# A nanobody against the UPF0102 protein DHV25_02335

A histidine on a helix of the target sits among aromatic side chains of the starting nanobody. The target is DHV25_02335, a UPF0102 protein from the Parcubacteria group, and the site extends from that helix across neighbouring strands and loops. All structures and changes in binding described here come from computation, not from experiment.

Target sequence: MRLATRSASLPTCETYYQALGRIGERIAFDFVRQHGYEVVDQHVTAREGELDLIALDQGEFVFIEVKTRRSRLFGEPEYALTPFKLQRIRRAIAKYVQRHGIINQPYRLDCICIVISHFRSDVRHYIGCG

Starting nanobody: QVQLQESGGGLVQPGGSLRLSCSASGSVSNIYRMGWYRQALGKQRELVANIRSGGKANYIDSVKGRFTISRDNAKNMVYLQMNSLKPEDTAVYFCNAQIRRGSLDVEIEYYWGQGTQVTVSS

The two are predicted to dock like this:
Amino acid sequence: MRLATRSASLPTCETYYQALGRIGERIAFDFVRQHGYEVVDQHVTAREGELDLIALDQGEFVFIEVKTRRSRLFGEPEYALTPFKLQRIRRAIAKYVQRHGIINQPYRLDCICIVISHFRSDVRHYIGCG
Amino acid sequence: QVQLQESGGGLVQPGGSLRLSCSASGSVSNIYRMGWYRQALGKQRELVANIRSGGKANYIDSVKGRFTISRDNAKNMVYLQMNSLKPEDTAVYFCNAQIRRGSLDVEIEYYWGQGTQVTVSS
């Protein structure tokens, strides 16, 4: 009998919401690629904030905030970002643009909102939402 | 609520030509972009060409110079002229429409046709 030394999958320190967000980011990655975007970077973290997904759409840089939920929000547009969150994203974009020399190229901020329910996902894409 | 109808597929010899057509009907007043994608047997669907409402076209490298995308905004039609066809162009070709929705026209809804077969064989 061989001792099954599959590296036991140690419980990660991930919260439920971190795991849900990771799933959503994979869905968003597949979605934009299937629709002709070229993904150039993912999950860029810095002190200023995080950039979930960065893609090219016919020469335009598109910074994409991915929001993932189990159900739809009540009352407000699902793509809405708080002023605080938007400021953090804008600072992260500015840093990324400076670091990678993207100074004279057009860019925009989009939102992809994903609702994961049971065995399916509902993906919605909002252009220029920031 | 939006329907896409493709036509123009078929069997053609290498070097031949085909013209694909796609009509969009229904709630189509705010089309952002239309395009053609293809899926060869055993492969994932890939972009071939798209065109924005303002007429700016984009092509993948393998079809540049051979394929031309055009659109008729008044009729919500998009066309793909395919010249100098090669066996590797064999695929099911799908029409795609991207339509702006919502009160601020910021949501993009993606619609797909059912596909038309293009077969290039000697």

Numbering runs sequentially along each chain, without an antibody scheme. The histidine is the target's His35, and the nanobody's Tyr37, Tyr110 and Trp112 pack against it. CDR3 makes backbone hydrogen bonds to a target strand at His125 and Ile127, while CDR1 and CDR2 offer polar side chains to the target's Asp57 and Gln58. Every replacement is in the nanobody, and each design is compared with its parent, the best design up to that point.

## Across the three CDRs

The first design is Y32W/R52I/I108V/Y110N. In the parent, Tyr32 and Ile108 rest on the target's Ile127, and Arg52 pairs with its Asp57 and hydrogen-bonds to its Gln58. Tyr110 lies against the target's Phe31, His35 and His125, with a hydrogen bond to the last. Predicted affinity decreases sharply. No reliable pose emerges, and the loss cannot be assigned to any one replacement.

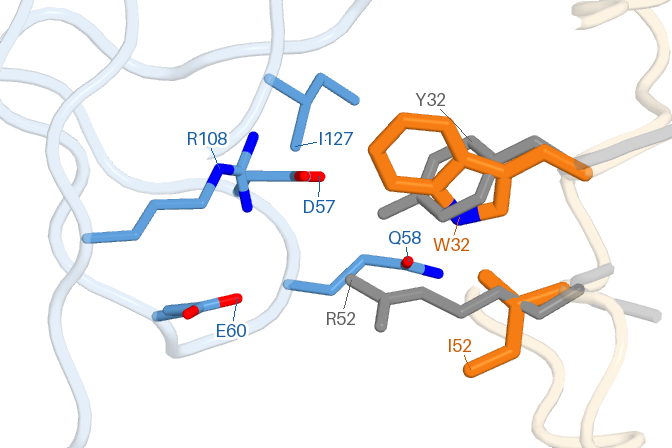
Y32W and R52I overlaid on the parent's pose near target Asp57, Gln58 and Ile127, with old side chains gray, new ones orange and target residues blue. The close-ups each come from a single predicted structure, whose polar contacts are dashed; the text follows the consensus of the predictions, so the two can differ.

Y32E/K56E/I108V/Y110H alters the same Tyr32, Ile108 and Tyr110, along with Lys56, which only grazes the target's Gln58. This is a much poorer predicted binder, with no dependable placement. Added negative charge near the target's Asp57 could contribute, as could the smaller side chains in CDR3.

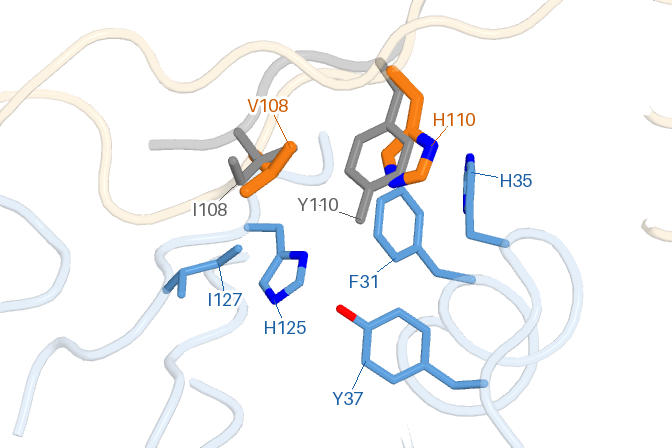
Y110H and I108V overlaid on the parent's pose, with target Phe31, His35, His125 and Ile127.

R52S/S103I/V106P/Y110Q takes in Arg52 and Tyr110 again, plus Ser103, which has no lasting contact, and Val106, which touches the target's Tyr79 and bonds through its backbone to Ile127. The modelled interface deteriorates badly, leaving the pose uncertain. Proline lacks an amide hydrogen and may disturb the strand pairing, though it is only one suspect.

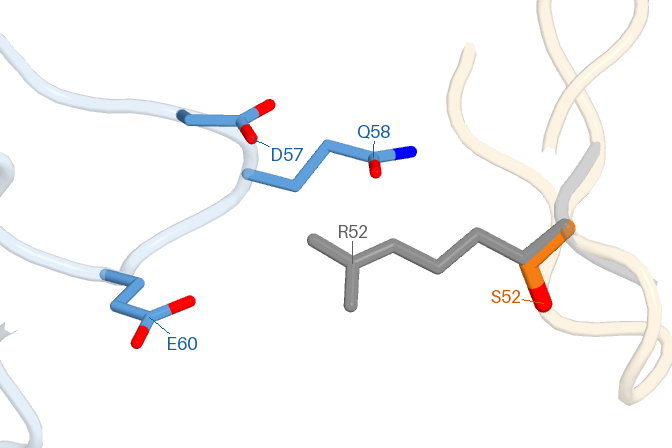
R52S overlaid on the parent's pose beside target Asp57, Gln58 and Glu60.

In Y32W/A57D/E107S/Y110R, Tyr32 and Tyr110 change together with Ala57, at the fringe of the target's Gln58, and Glu107, which lies on its Tyr126. Predicted affinity again decreases steeply, and the nanobody cannot be placed with confidence. Arginine may be a poor match for the aromatic cluster that Tyr110 occupies, but its effect is not isolated.

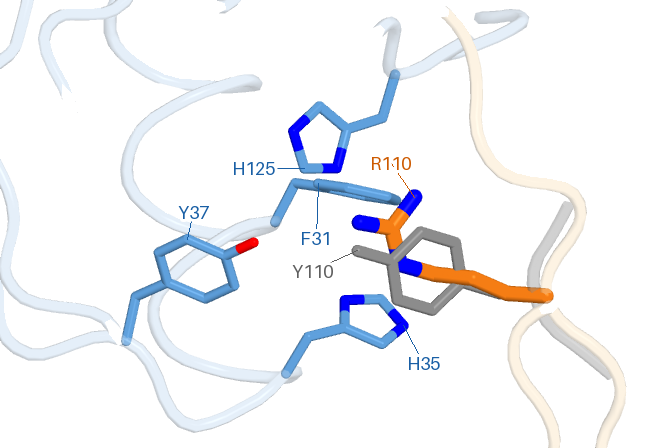
Y110R overlaid on the parent's pose among target Phe31, His35, Tyr37 and His125.

R52A/V106R/E107K/Y110N replaces the arginine paired with the target's Asp57, the residues on its Tyr79 and Tyr126, and the tyrosine on its His35. The result is a poorer predicted binder, though by less than the preceding designs. Its pose is also unreliable, so contacts cannot explain the milder decline. Every design so far has replaced Tyr110, always in company.

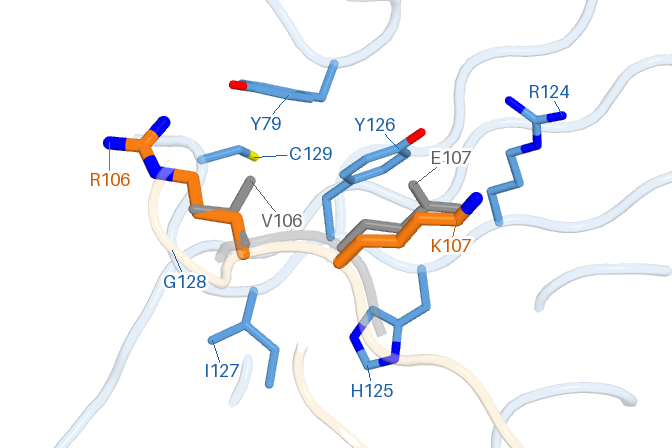
V106R and E107K near target Tyr79, Arg124 and Tyr126.

## The edge by the target's Tyr79

D105F changes a single CDR3 aspartate that makes no persistent contact with the target. The modelled interface improves. Phe105 packs against the target's Tyr79, and the nanobody's Glu107 now also reaches the target's Arg124. An aromatic ring probably covers this edge better than a carboxylate, which prefers to stay in water. This design becomes the parent.

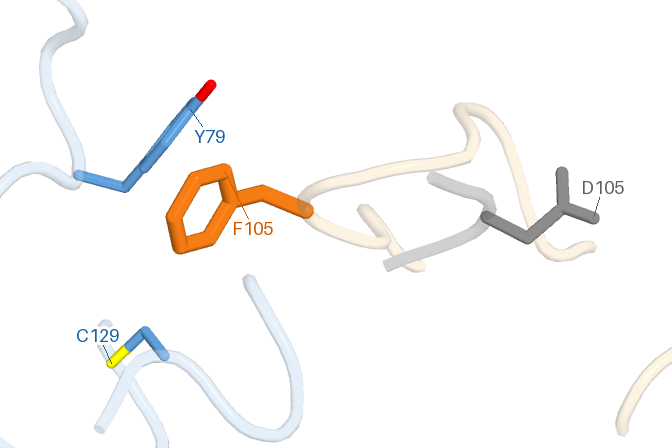
D105F beside target Tyr79 and Cys129, with the earlier nanobody overlaid on the new pose.

## The histidines and the Asp57 patch

Y110N, now on its own, swaps the ring that spans the target's Phe31, His35 and His125 for a short amide. Predicted affinity decreases greatly, and no trustworthy pose remains. Asparagine can form hydrogen bonds, but presumably lacks the reach and flat surface to bridge helix and strand. This replacement alone could account for the decline of the earlier designs that carry it.

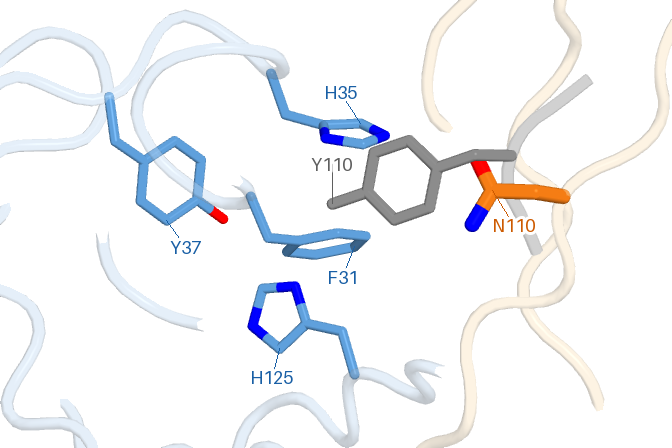
Y110N with target Phe31, His35, Tyr37 and His125.

R33F replaces the CDR1 arginine that forms a salt bridge with the target's Asp57 and a hydrogen bond with its Gln58. The design is a far poorer predicted binder and has no well-defined pose. Phenylalanine can make neither bond, and would likely leave the carboxylate against a nonpolar ring.

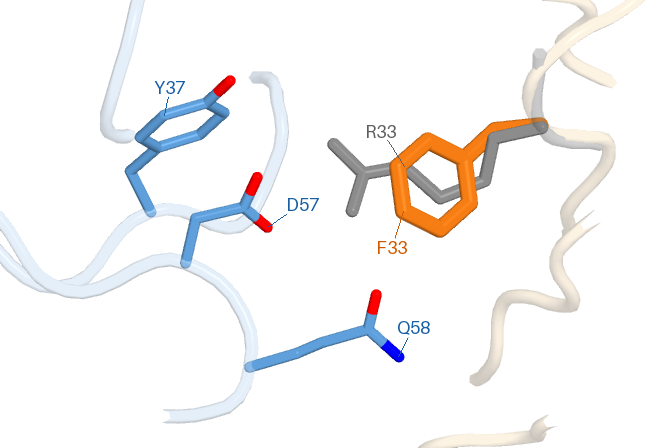
R33F overlaid on the parent's pose near target Tyr37, Asp57 and Gln58.

Y32K/N58L/E107G/Y110I spans the interface. In this parent, Tyr32 only brushes the target's Asp57 and Arg108, Asn58 rests on its Gln58, Glu107 lies on its Arg124 and Tyr126, and Tyr110 meets the histidines. The modelled interface deteriorates severely, and the placement is doubtful. Losing Tyr110 may be enough, although glycine could also loosen the paired stretch of CDR3.

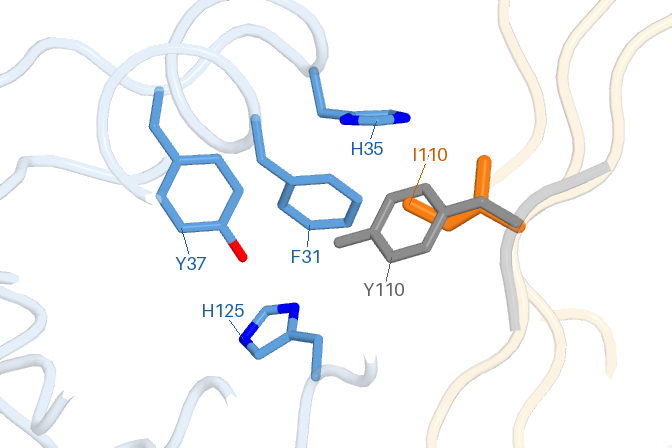
Y110I overlaid on the parent's pose, with target Phe31, His35 and His125.

## CDR3 from Tyr79 to the helix

F105T puts a small, branched, polar residue in place of the ring on the target's Tyr79. Predicted affinity decreases markedly, with no credible pose. Lost packing is at most part of the reason, since the starting design holds a pose with an aspartate here that makes no lasting contact. Threonine may favor a different loop shape.

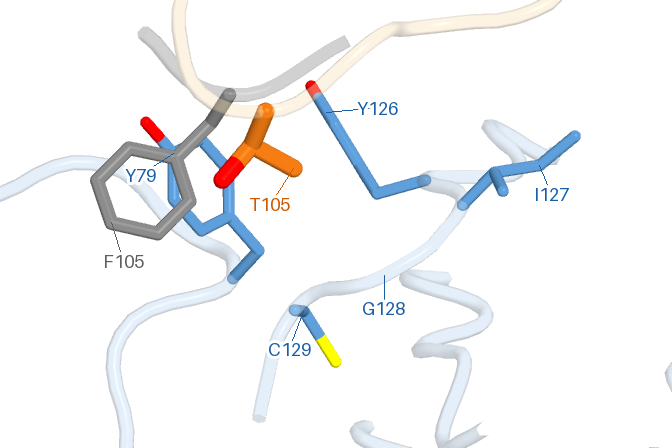
F105T near target Tyr79, Ile127 and Cys129.

Y110W places a larger aromatic residue where tyrosine meets the target's Phe31, His35 and His125. This makes a much poorer predicted binder, whose position is unresolved. Aromatic character is apparently not sufficient: the indole is wider and carries its hydrogen-bond donor in a different place.

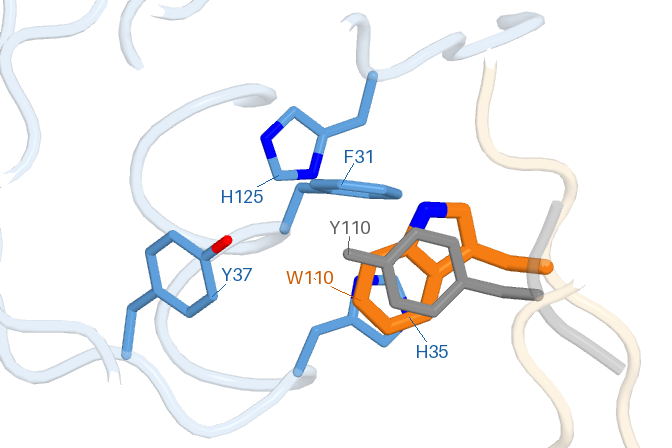
Y110W among target Phe31, His35, Tyr37 and His125.

I108L exchanges isomers at a residue that packs on the target's Ile127 and makes a backbone hydrogen bond with its His125. Predicted affinity increases. Leu108 keeps both interactions, so the contacts offer no explanation, although moving the branch may subtly ease the fit. Leu108 joins Phe105 in the parent.

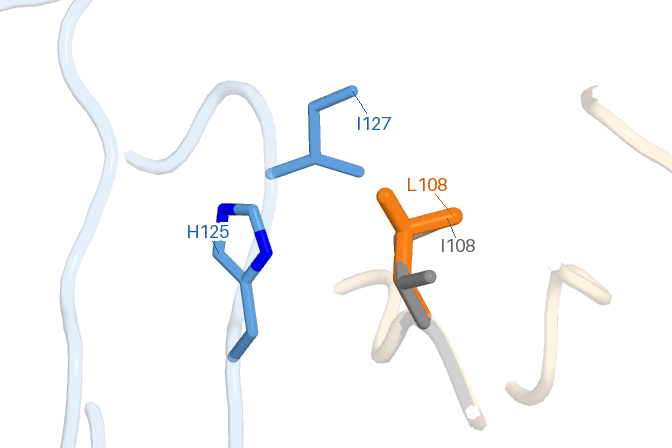
I108L beside target His125 and Ile127.

## The Gln58 loop and the paired strand

V28I/N58Y/Q98E/V106L combines two positions without stable target contacts, Val28 and Gln98, with two at the interface. Asn58 lies against the target's Gln58, and Val106 here both packs on and backbone-bonds to its Ile127. The modelled interface improves, and all four replacements pass into the parent.

Tyr58 stays on the target's Gln58, while Leu106 keeps the backbone bond and reaches Tyr79. Ile28 and Glu98 still make no regular contact. Meanwhile, the nanobody's Arg52 loses its bonds to the target's Asp57 and Gln58, and Arg33 loses its bond to Gln58. Larger packing surfaces may outweigh those losses, but no single replacement can be credited.

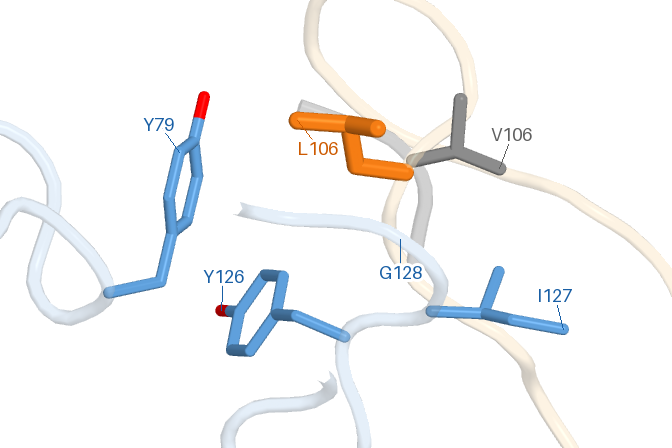
V106L with target Tyr79, Tyr126 and Ile127.

## The histidines and the strand beside them

Y110F removes only the hydroxyl from the residue that packs on the target's Phe31, His35 and His125 and hydrogen-bonds to His125. Predicted affinity decreases drastically, and the pose becomes unreliable. Because the ring is retained, the hydroxyl appears to be essential, probably through that hydrogen bond.

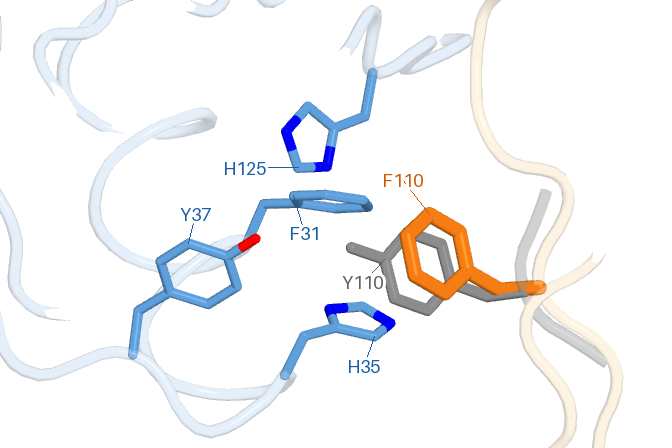
Y110F overlaid on the parent's pose, with target Phe31, His35 and His125.

L106Q introduces an amide where leucine touches the target's Tyr79 and pairs by its backbone with Ile127. Predicted affinity is essentially unchanged, and the parent keeps Leu106. Gln106 retains the backbone bond, hydrogen-bonds to Tyr79 and packs on both Tyr79 and Tyr126. The target's Ile127 gains contact with Leu108 but loses it with Tyr32. The new polar bond may simply repay the cost of taking an amide out of water.

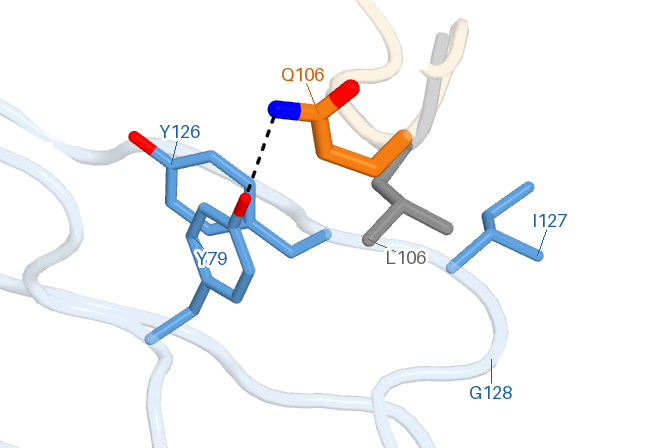
L106Q beside target Tyr79, Tyr126 and Ile127.

Y110L substitutes an aliphatic side chain for the tyrosine between the target's Phe31, His35 and His125. The modelled interface deteriorates substantially. The nanobody shifts, and Leu110 has no consistent contact with the target. The nanobody's Tyr37 leaves His35 and its Tyr58 leaves Gln58, while Arg52 finds a salt bridge with the target's Glu60. Tyr110 thus seems to help hold the whole nanobody in register.

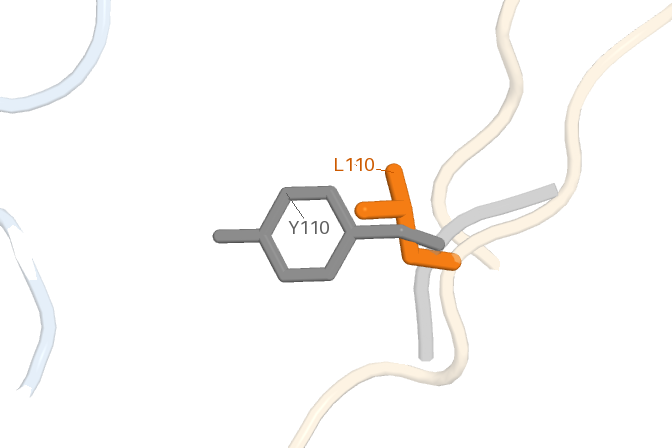
Y110L with the parent overlaid on the new pose, where no target residue is near enough to draw.

R33L/N50I/L106F/L108F replaces Arg33, paired with the target's Asp57, and Asn50, hydrogen-bonded to its Gln58, along with the leucines whose backbones bond to its Ile127 and His125. It is a far poorer predicted binder, without a convincing pose. Removing Arg33 fits the earlier result with R33F, but the loss of Asn50 or crowding by the new rings could also matter.

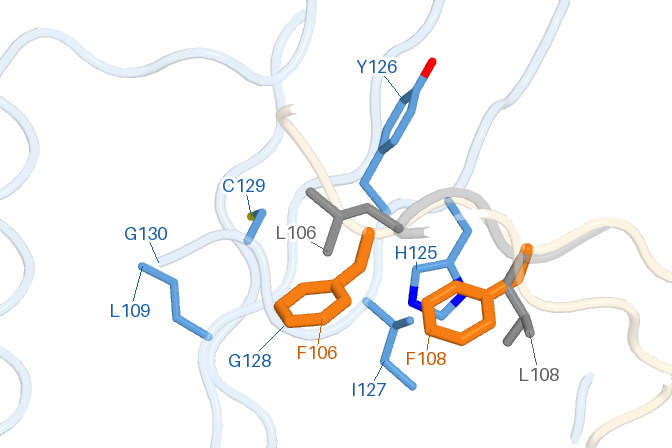
L106F and L108F overlaid on the parent's pose along target His125, Tyr126 and Ile127.

L108I restores the original residue where leucine makes a backbone bond with the target's His125. Predicted affinity stays about level, so the parent keeps Leu108. Ile108 preserves that bond and packs on the target's Ile127, while Tyr32 loses its contact there. The earlier advantage of leucine evidently does not show in this background, which suggests it depends on the surrounding residues.

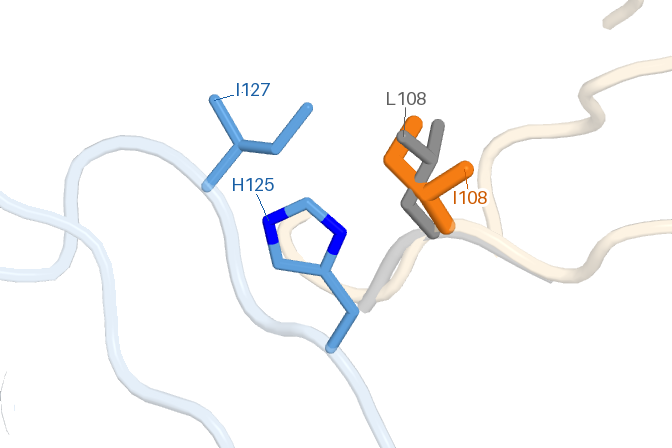
L108I beside target His125 and Ile127.

## What the target wants

The best design carries V28I/N58Y/Q98E/D105F/V106L/I108L. It is a far better predicted binder than the starting nanobody, and its interface is modelled with confidence.

Final nanobody: QVQLQESGGGLVQPGGSLRLSCSASGSISNIYRMGWYRQALGKQRELVANIRSGGKAYYIDSVKGRFTISRDNAKNMVYLQMNSLKPEDTAVYFCNAEIRRGSLFLELEYYWGQGTQVTVSS

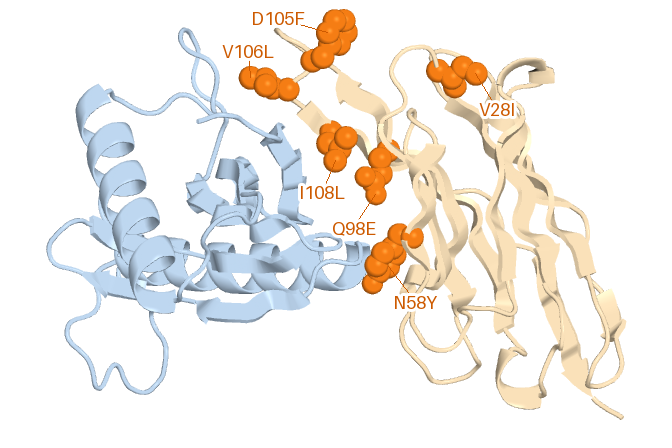
The final complex, with the target pale blue, the nanobody pale orange and the side chains that differ from the start as orange spheres.

The predictions favor, above all, tyrosine at nanobody position 110, with its ring against the target's Phe31, His35 and His125 and a hydrogen bond to His125. Asparagine, tryptophan, phenylalanine and leucine each sharply lower predicted affinity on their own. Framework Tyr37 and Trp112 complete the packing around the target's His35, and Leu47 rests on its Gly36, though none of these is varied.

At the target's Asp57, the predictions favor keeping the salt bridge from Arg33. The neighbouring Gln58 is served by a hydrogen bond from Asn50 and packing from Tyr58, whereas the bonds from Arg52 can be lost in an improved design.

Along the target's His125 to Ile127, the favored CDR3 keeps its backbone pairing, with leucine or glutamine at 106, leucine or isoleucine at 108, and Glu107 lying on the target's Tyr126. Phenylalanine is preferred at 105 over aspartate and especially threonine, although its contact with the target's Tyr79 is not a steady feature of the final model. The clearest things to avoid are replacing Tyr110, even conservatively, and putting a nonpolar residue in place of Arg33.